Researcher: The binder covers a sheet face, an edge strand and the neighbouring helix of a DUF2642 domain-containing protein from Paenibacillaceae.

The target sequence is MDFSEILATFIGRTVEIIQTNQFLQGQLRSATDGFITVEVVSSNYIPTSQVVTVLNESISFVRILPL

The starting minibinder is EKKYLLIYFFMSPEQFQKLVELYKKNPEAAEEYLRSLLKIFKERAKEYGSEVSEEELEEMIREIRRAVEEAIKNPKALDAFYIFRLAEKLANQ

Predicted structure:
Amino acid sequence: MDFSEILATFIGRTVEIIQTNQFLQGQLRSATDGFITVEVVSSNYIPTSQVVTVLNESISFVRILPL
Amino acid sequence: EKKYLLIYFFMSPEQFQKLVELYKKNPEAAEEYLRSLLKIFKERAKEYGSEVSEEELEEMIREIRRAVEEAIKNPKALDAFYIFRLAEKLANQ
């Protein structure tokens, strides 16, 4: 299985991603042949979520957190 | 805290290949780069309430180093994008 196929099995899981010294934590929304999307919740006062696109080639590490 | 649940980690094929090439040119620099990445990862994960133990980091380093050595010996054997499945080991005990 390739990288994107393996990541696709974890859609819905919380992931931690390092890319170019940027840390992201959120729910894995999609995984395709060039990028993934992660839903990140960012507000203490007004809960908001944002879907962030991450290029696979920029990913240094992805960790799949326990359920 | 539930530390014995299923946990995986992955490097993208592109980033892994860059690490392999760096290791070929200058192994000491490659080790420093890898450790700096994992240090940043540990510090940032802690800010989000996610602990990464020193033992876990050292296992990640060993598995990545082994994968790099394998990729150098046999370039077709590994475009490794996941190197370590800690929780799967624990589940098999």

Modeller: All structures and binding outcomes here are computed, not measured. Binder Y8 and F10 pair backbones with target I64 and V62, while the binder's second helix lies across target I18, F23 and F61. Each trial builds on the reference, the best design so far, and is compared with it.

Researcher: Is L6→N + Y48→H tolerated without loss of affinity?

Modeller: Yes, predicted affinity is about unchanged. Loop position 6 only grazes the target either way. In the second helix, H48 keeps tyrosine's contact with target F23 but loses Q25. The starting design remains the reference.

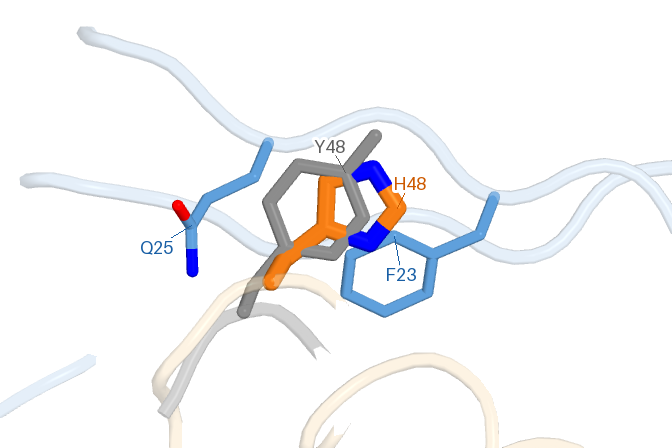
Y48→H beside target F23 and Q25, with the old side chain gray, the new orange and target residues blue. Here and below, any dashes link polar atoms that lie close in one sampled model; some don't hold up in repeat predictions, and the text doesn't count them.

Researcher: Any binding benefit from Y33→W + L34→M?

Modeller: No predicted benefit, no harm. Y33 only brushes target S60, and W33, L34 and M34 make no lasting target contact, which may explain the tolerance along this part of the second helix.

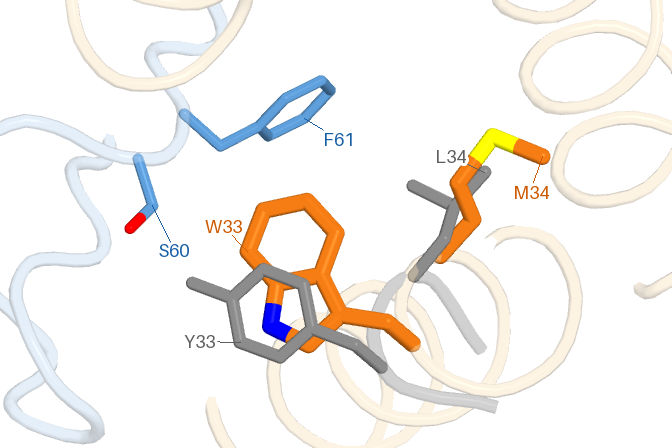
Y33→W + L34→M with target S60 and F61.

Researcher: How would you describe the impact of E56→I + F81→D?

Modeller: Negative, most likely, with no reliable complex predicted. E56, in the third helix, skims target R63, so a favorable charge may be lost. Loop residue F81 has no stable target contact, but its replacement could contribute too.

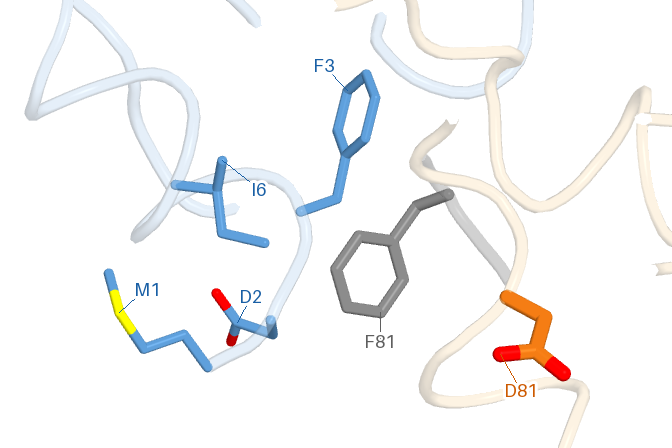
F81→D, laid onto the earlier pose, near target M1, D2, F3 and I6.

Researcher: Suppose L6→V + E14→N were introduced. What would happen to binding?

Modeller: Probably little change, by prediction. V6 stays peripheral, and first-helix N14 loosens the contact with target E57. Binder S12 gains a backbone hydrogen bond to target S60, without evident benefit.

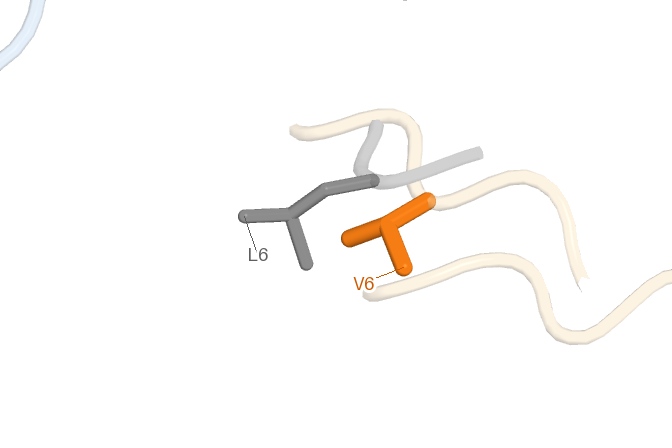
L6→V, with no target residue close enough to draw.

Researcher: Does E51→Y + E56→K improve recognition of the target?

Modeller: No, predicted recognition worsens, and the binder's placement becomes uncertain. Both glutamates lightly touch target R63. Removing two negative charges and adding a positive one near arginine is plausibly unfavorable.

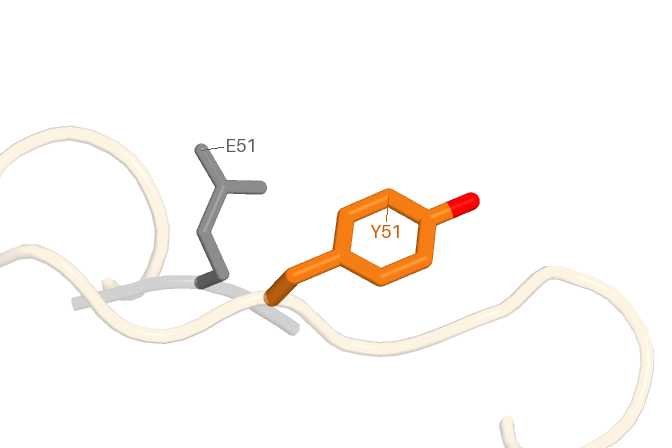
E51→Y, with no target residue within drawing range.

Researcher: What happens to binding if we go with L5→R + S50→T?

Modeller: It is predicted to stay roughly unchanged. Both sit in loops. R5 rests against target P66 as leucine does. T50 retains a hydroxyl and the hydrogen bond to target E16, while its link to target R63 is now a backbone hydrogen bond.

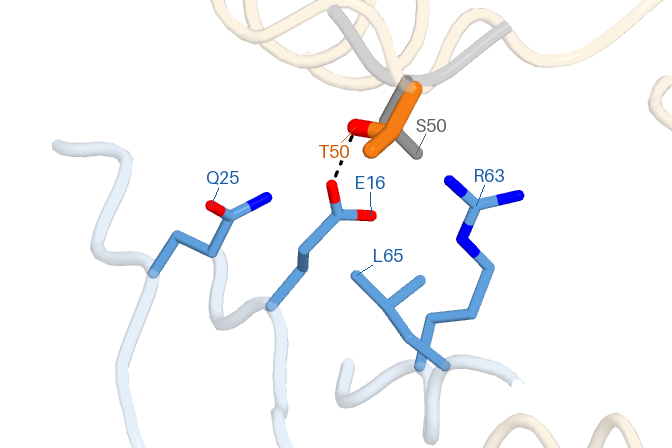
S50→T among target E16, Q25, R63 and L65.

Researcher: Is R44→I + E56→V tolerated?

Modeller: No, modelled affinity drops, and no convincing complex emerges. R44 lies against target F23, which shorter isoleucine may not reach. Every E56 replacement so far accompanies a loss, suggesting its charge matters, though none comes alone.

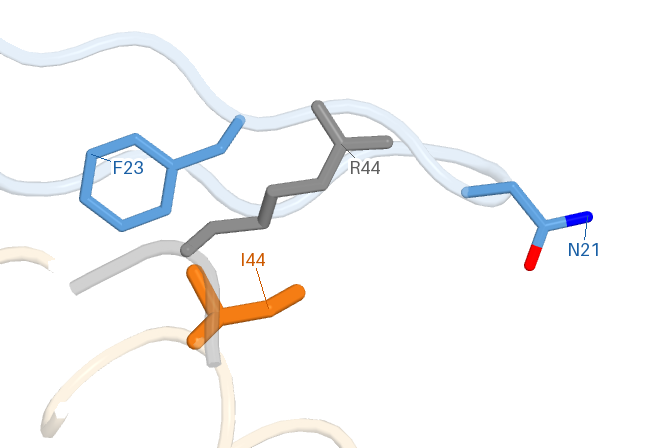
R44→I beside target N21 and F23.

Researcher: Any benefit from F9→I + M60→K?

Modeller: None. It's a predicted liability, leaving the binding arrangement unresolved. Strand residue F9 and third-helix M60 both press on target F61. Losing a ring and adding a charge probably spoils that hydrophobic cluster.

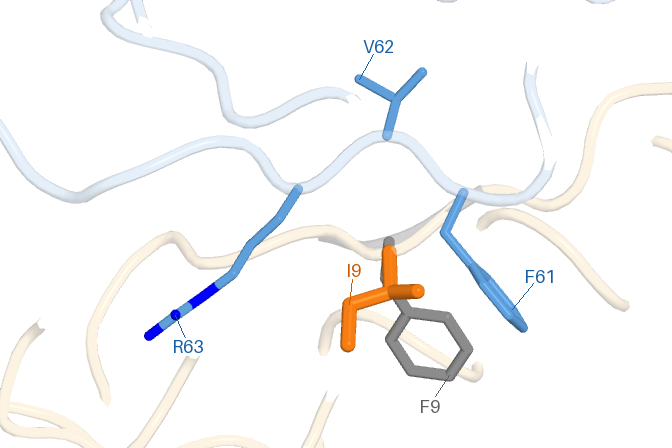
F9→I with target F61, V62 and R63.

Researcher: How would you describe the impact of F10→V + F81→L?

Modeller: Negligible, the predictions suggest. Strand residue V10 keeps the backbone bond to target V62 and packing on target F3, I6 and L7. Phenylalanine's further reach to target F10, V62 and I64 appears dispensable. Position 81 still lacks lasting contact.

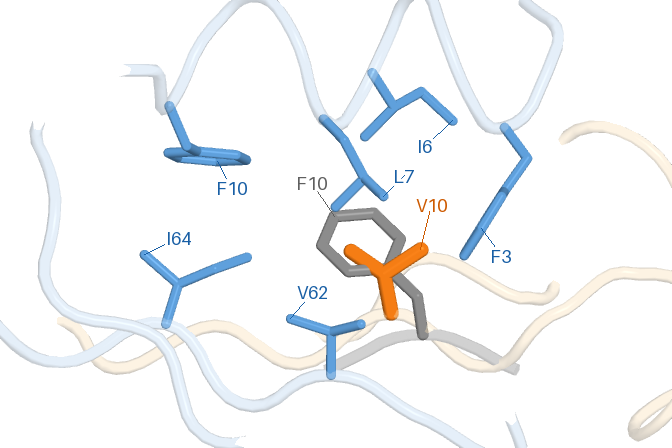
F10→V among target F3, I6, L7, F10, V62 and I64.

Researcher: Suppose we introduce F41→L + R44→K. What then?

Modeller: Little change in binding is expected. In the second helix, smaller L41 keeps target I18 and R63 but gives up E16 and F23. K44, long and positive like arginine, still meets target F23.

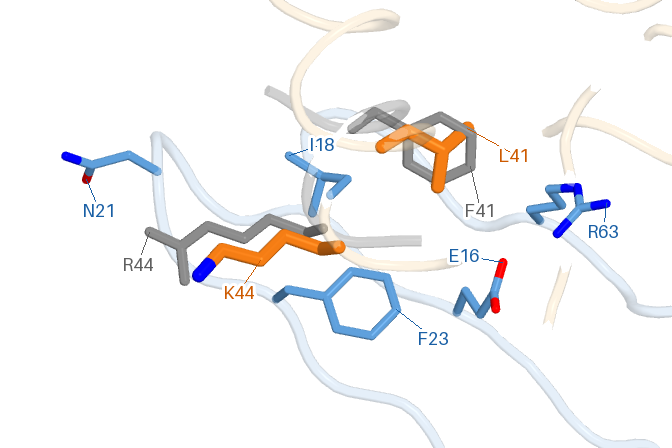
F41→L + R44→K with target E16, I18, N21, F23 and R63.

Researcher: Does P13→V + F41→L confer better recognition?

Modeller: No, computed recognition worsens, with no dependable placement. P13 starts the first helix and sits against target F3. Since L41 is tolerated alongside K44, losing proline is the likelier cause, though that is an inference.

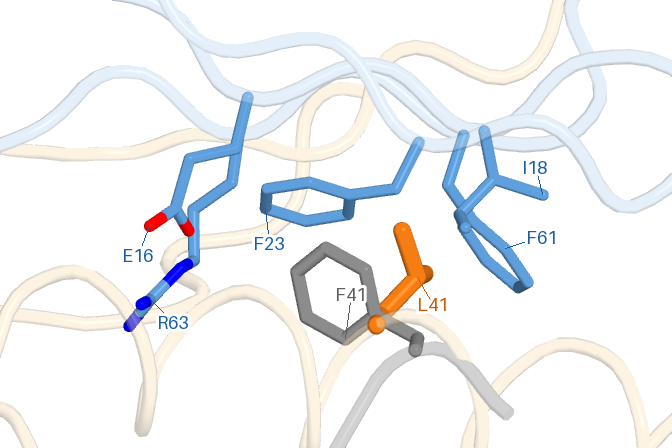
F41→L, laid onto the earlier pose, with target E16, I18, F23, F61 and R63.

Researcher: What happens with F81→L + Y82→F?

Modeller: Nothing really; predicted binding is similar. Without its hydroxyl, loop residue 82 leaves target I6 and just brushes target D2, so that packing seems optional. Position 81 remains unengaged.

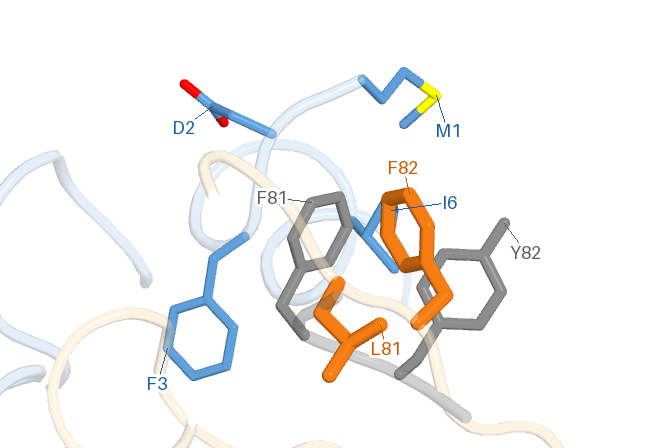
F81→L + Y82→F near target M1, D2, F3 and I6.

Researcher: Is A45→V + F81→M tolerated without losing affinity?

Modeller: No, predicted affinity falls, and the complex is uncertain. Second-helix A45 sits against target F23, where branched valine may crowd the interface. A contribution from M81 cannot be excluded.

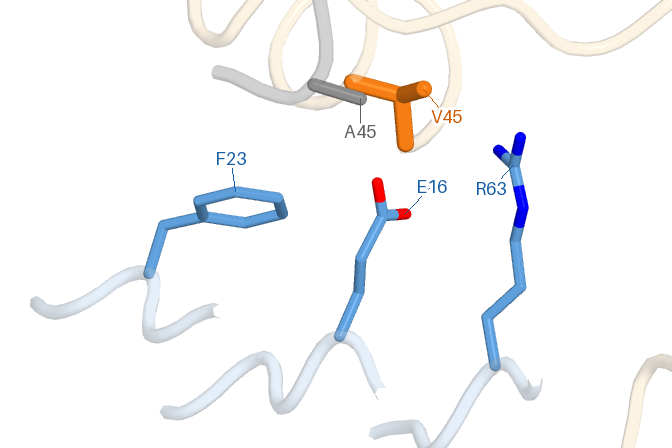
A45→V beside target E16, F23 and R63.

Researcher: Any binding benefit from F10→H + S50→V?

Modeller: None. The pair is a modelled liability, without a trustworthy pose. Histidine brings polarity to the hydrophobic patch around target F3 and L7. Valine removes the hydroxyl from a residue that hydrogen-bonds to target E16 and R63. Either could be responsible.

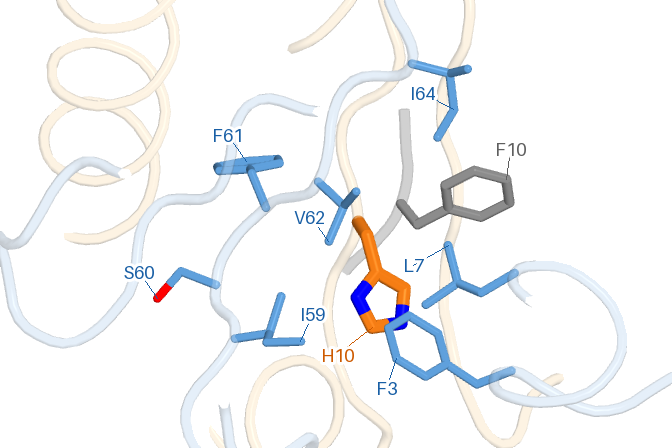
F10→H, laid onto the earlier pose, near target F3, L7, V62 and I64.

Researcher: How would you describe the impact of F10→V + I40→F?

Modeller: Positive, according to the prediction, and this becomes the reference. Second-helix I40 contacts only target I18, whereas the larger F40 also reaches target N21 and Q22. V10 preserves strand pairing, and binder S12 and Q15 gain hydrogen bonds to target S60. V10's earlier neutral showing points toward F40, but neither mutation is isolated.

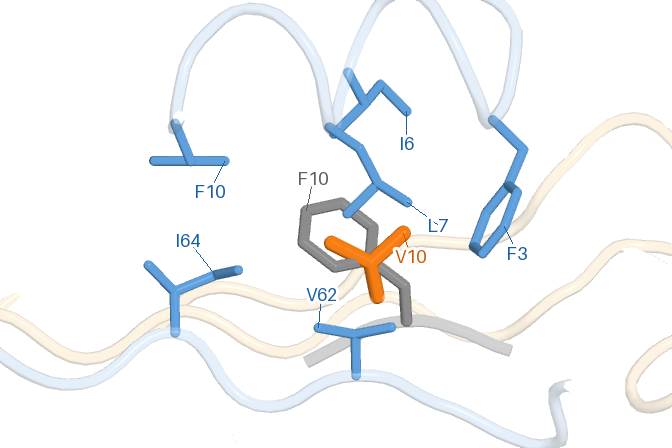
F10→V against target F3, I6, L7, F10, V62 and I64.

Researcher: Suppose R44→K + F84→Q were added. What would binding do?

Modeller: It is expected to improve, and both mutations carry forward. K44 keeps arginine's contact with target F23, while fourth-helix position 84 has no stable target contact either way. Binder I7 gains packing on target F10, but binder L5 and Y8 lose packing. These contacts don't explain the gain.

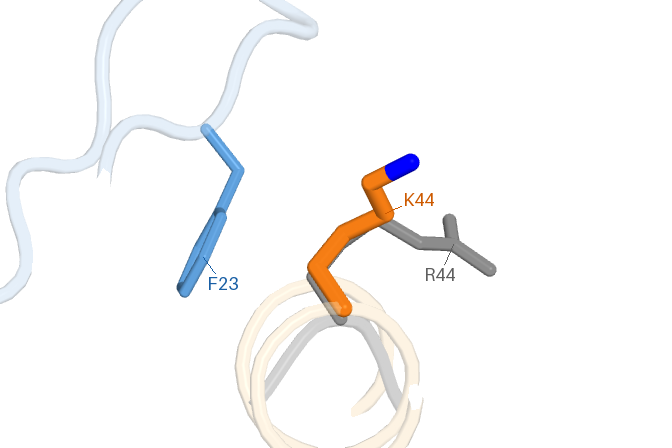
R44→K beside target F23.

Researcher: Does F9→Y + A45→S improve recognition?

Modeller: Yes, predicted recognition improves, giving a new reference. S45 trades alanine's packing on target F23 for a hydrogen bond to target E16. Serine may fit where valine seemingly doesn't because it is small and offers that acid a partner. Y9 touches target F61 more lightly than phenylalanine, while binder Y8 regains target F10 and I64. The credit belongs to the pair.

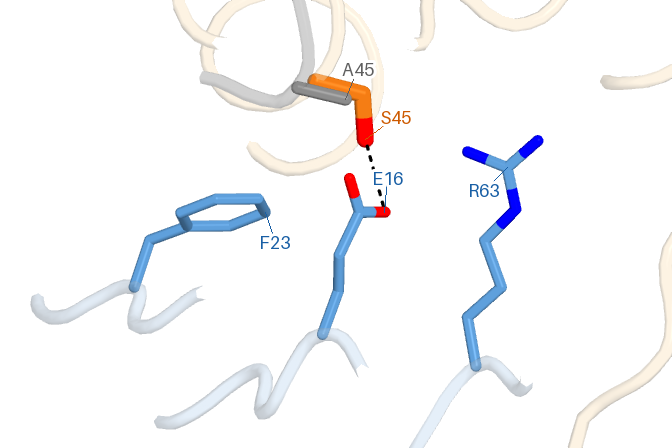
A45→S with target E16, F23 and R63.

Researcher: What happens to binding if we go with S12→T + S50→T?

Modeller: Predicted binding gets weaker, so the reference stands. Loop residue T12 keeps target F3 but loses serine's hydrogen bonds to the backbone of target I59 and S60. T50 keeps its bonds to target E16 and R63 but loses Q25. With T50 tolerated in an earlier design, branching at position 12 is the stronger suspect.

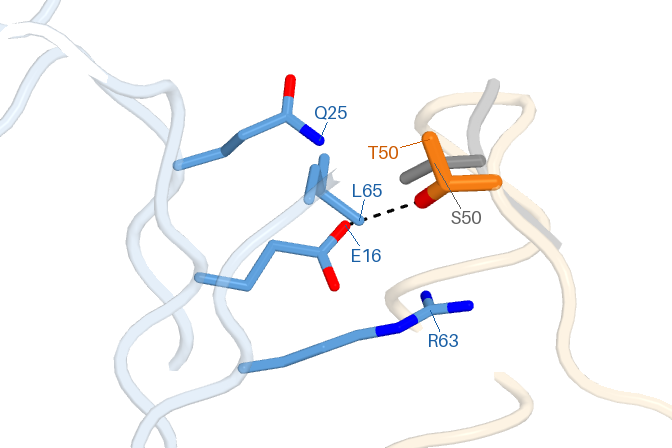
S50→T beside target E16, Q25, R63 and L65.

Researcher: Which design comes out best overall?

Modeller: The one carrying F9→Y + F10→V + I40→F + R44→K + A45→S + F84→Q. It is predicted to bind far better than the start, with a confidently modelled interface.

Its sequence is EKKYLLIYYVMSPEQFQKLVELYKKNPEAAEEYLRSLLKFFKEKSKEYGSEVSEEELEEMIREIRRAVEEAIKNPKALDAFYIQRLAEKLANQ

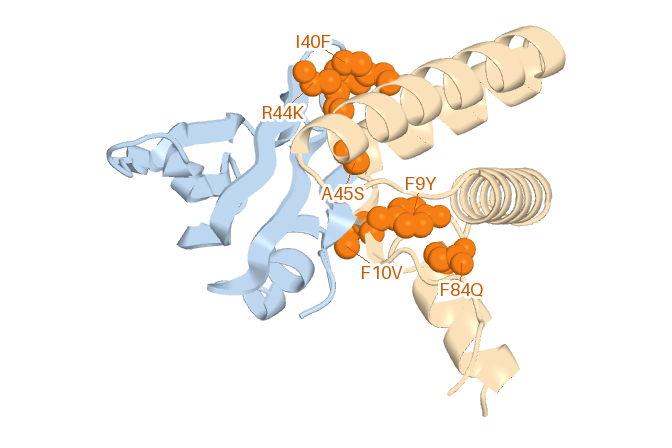
The final complex, with the target pale blue, the binder pale orange and side chains changed from the start as orange spheres.

Researcher: What does this target want from a binder?

Modeller: The predictions favor a strand pairing with target V62 and I64, with Y8 and a hydrophobic residue at binder position 10, where valine suffices. Next come a small hydrogen-bonding S12 beside target I59 and S60, and P13 against target F3. Binder M11, L37, L38, F41 and M60 give target F61 nonpolar surroundings.

Across the sheet, they favor aromatic F40 reaching target N21, Q22 and F23, a long positive side chain at binder position 44, and small hydroxyl residues at 45 and 50 for target E16.

They disfavor replacing binder E56 or P13, placing histidine at 10 or lysine at 60, branching at 12 or 45, and removing the hydroxyl at 50. Each warning comes from paired mutations, so it remains an inference.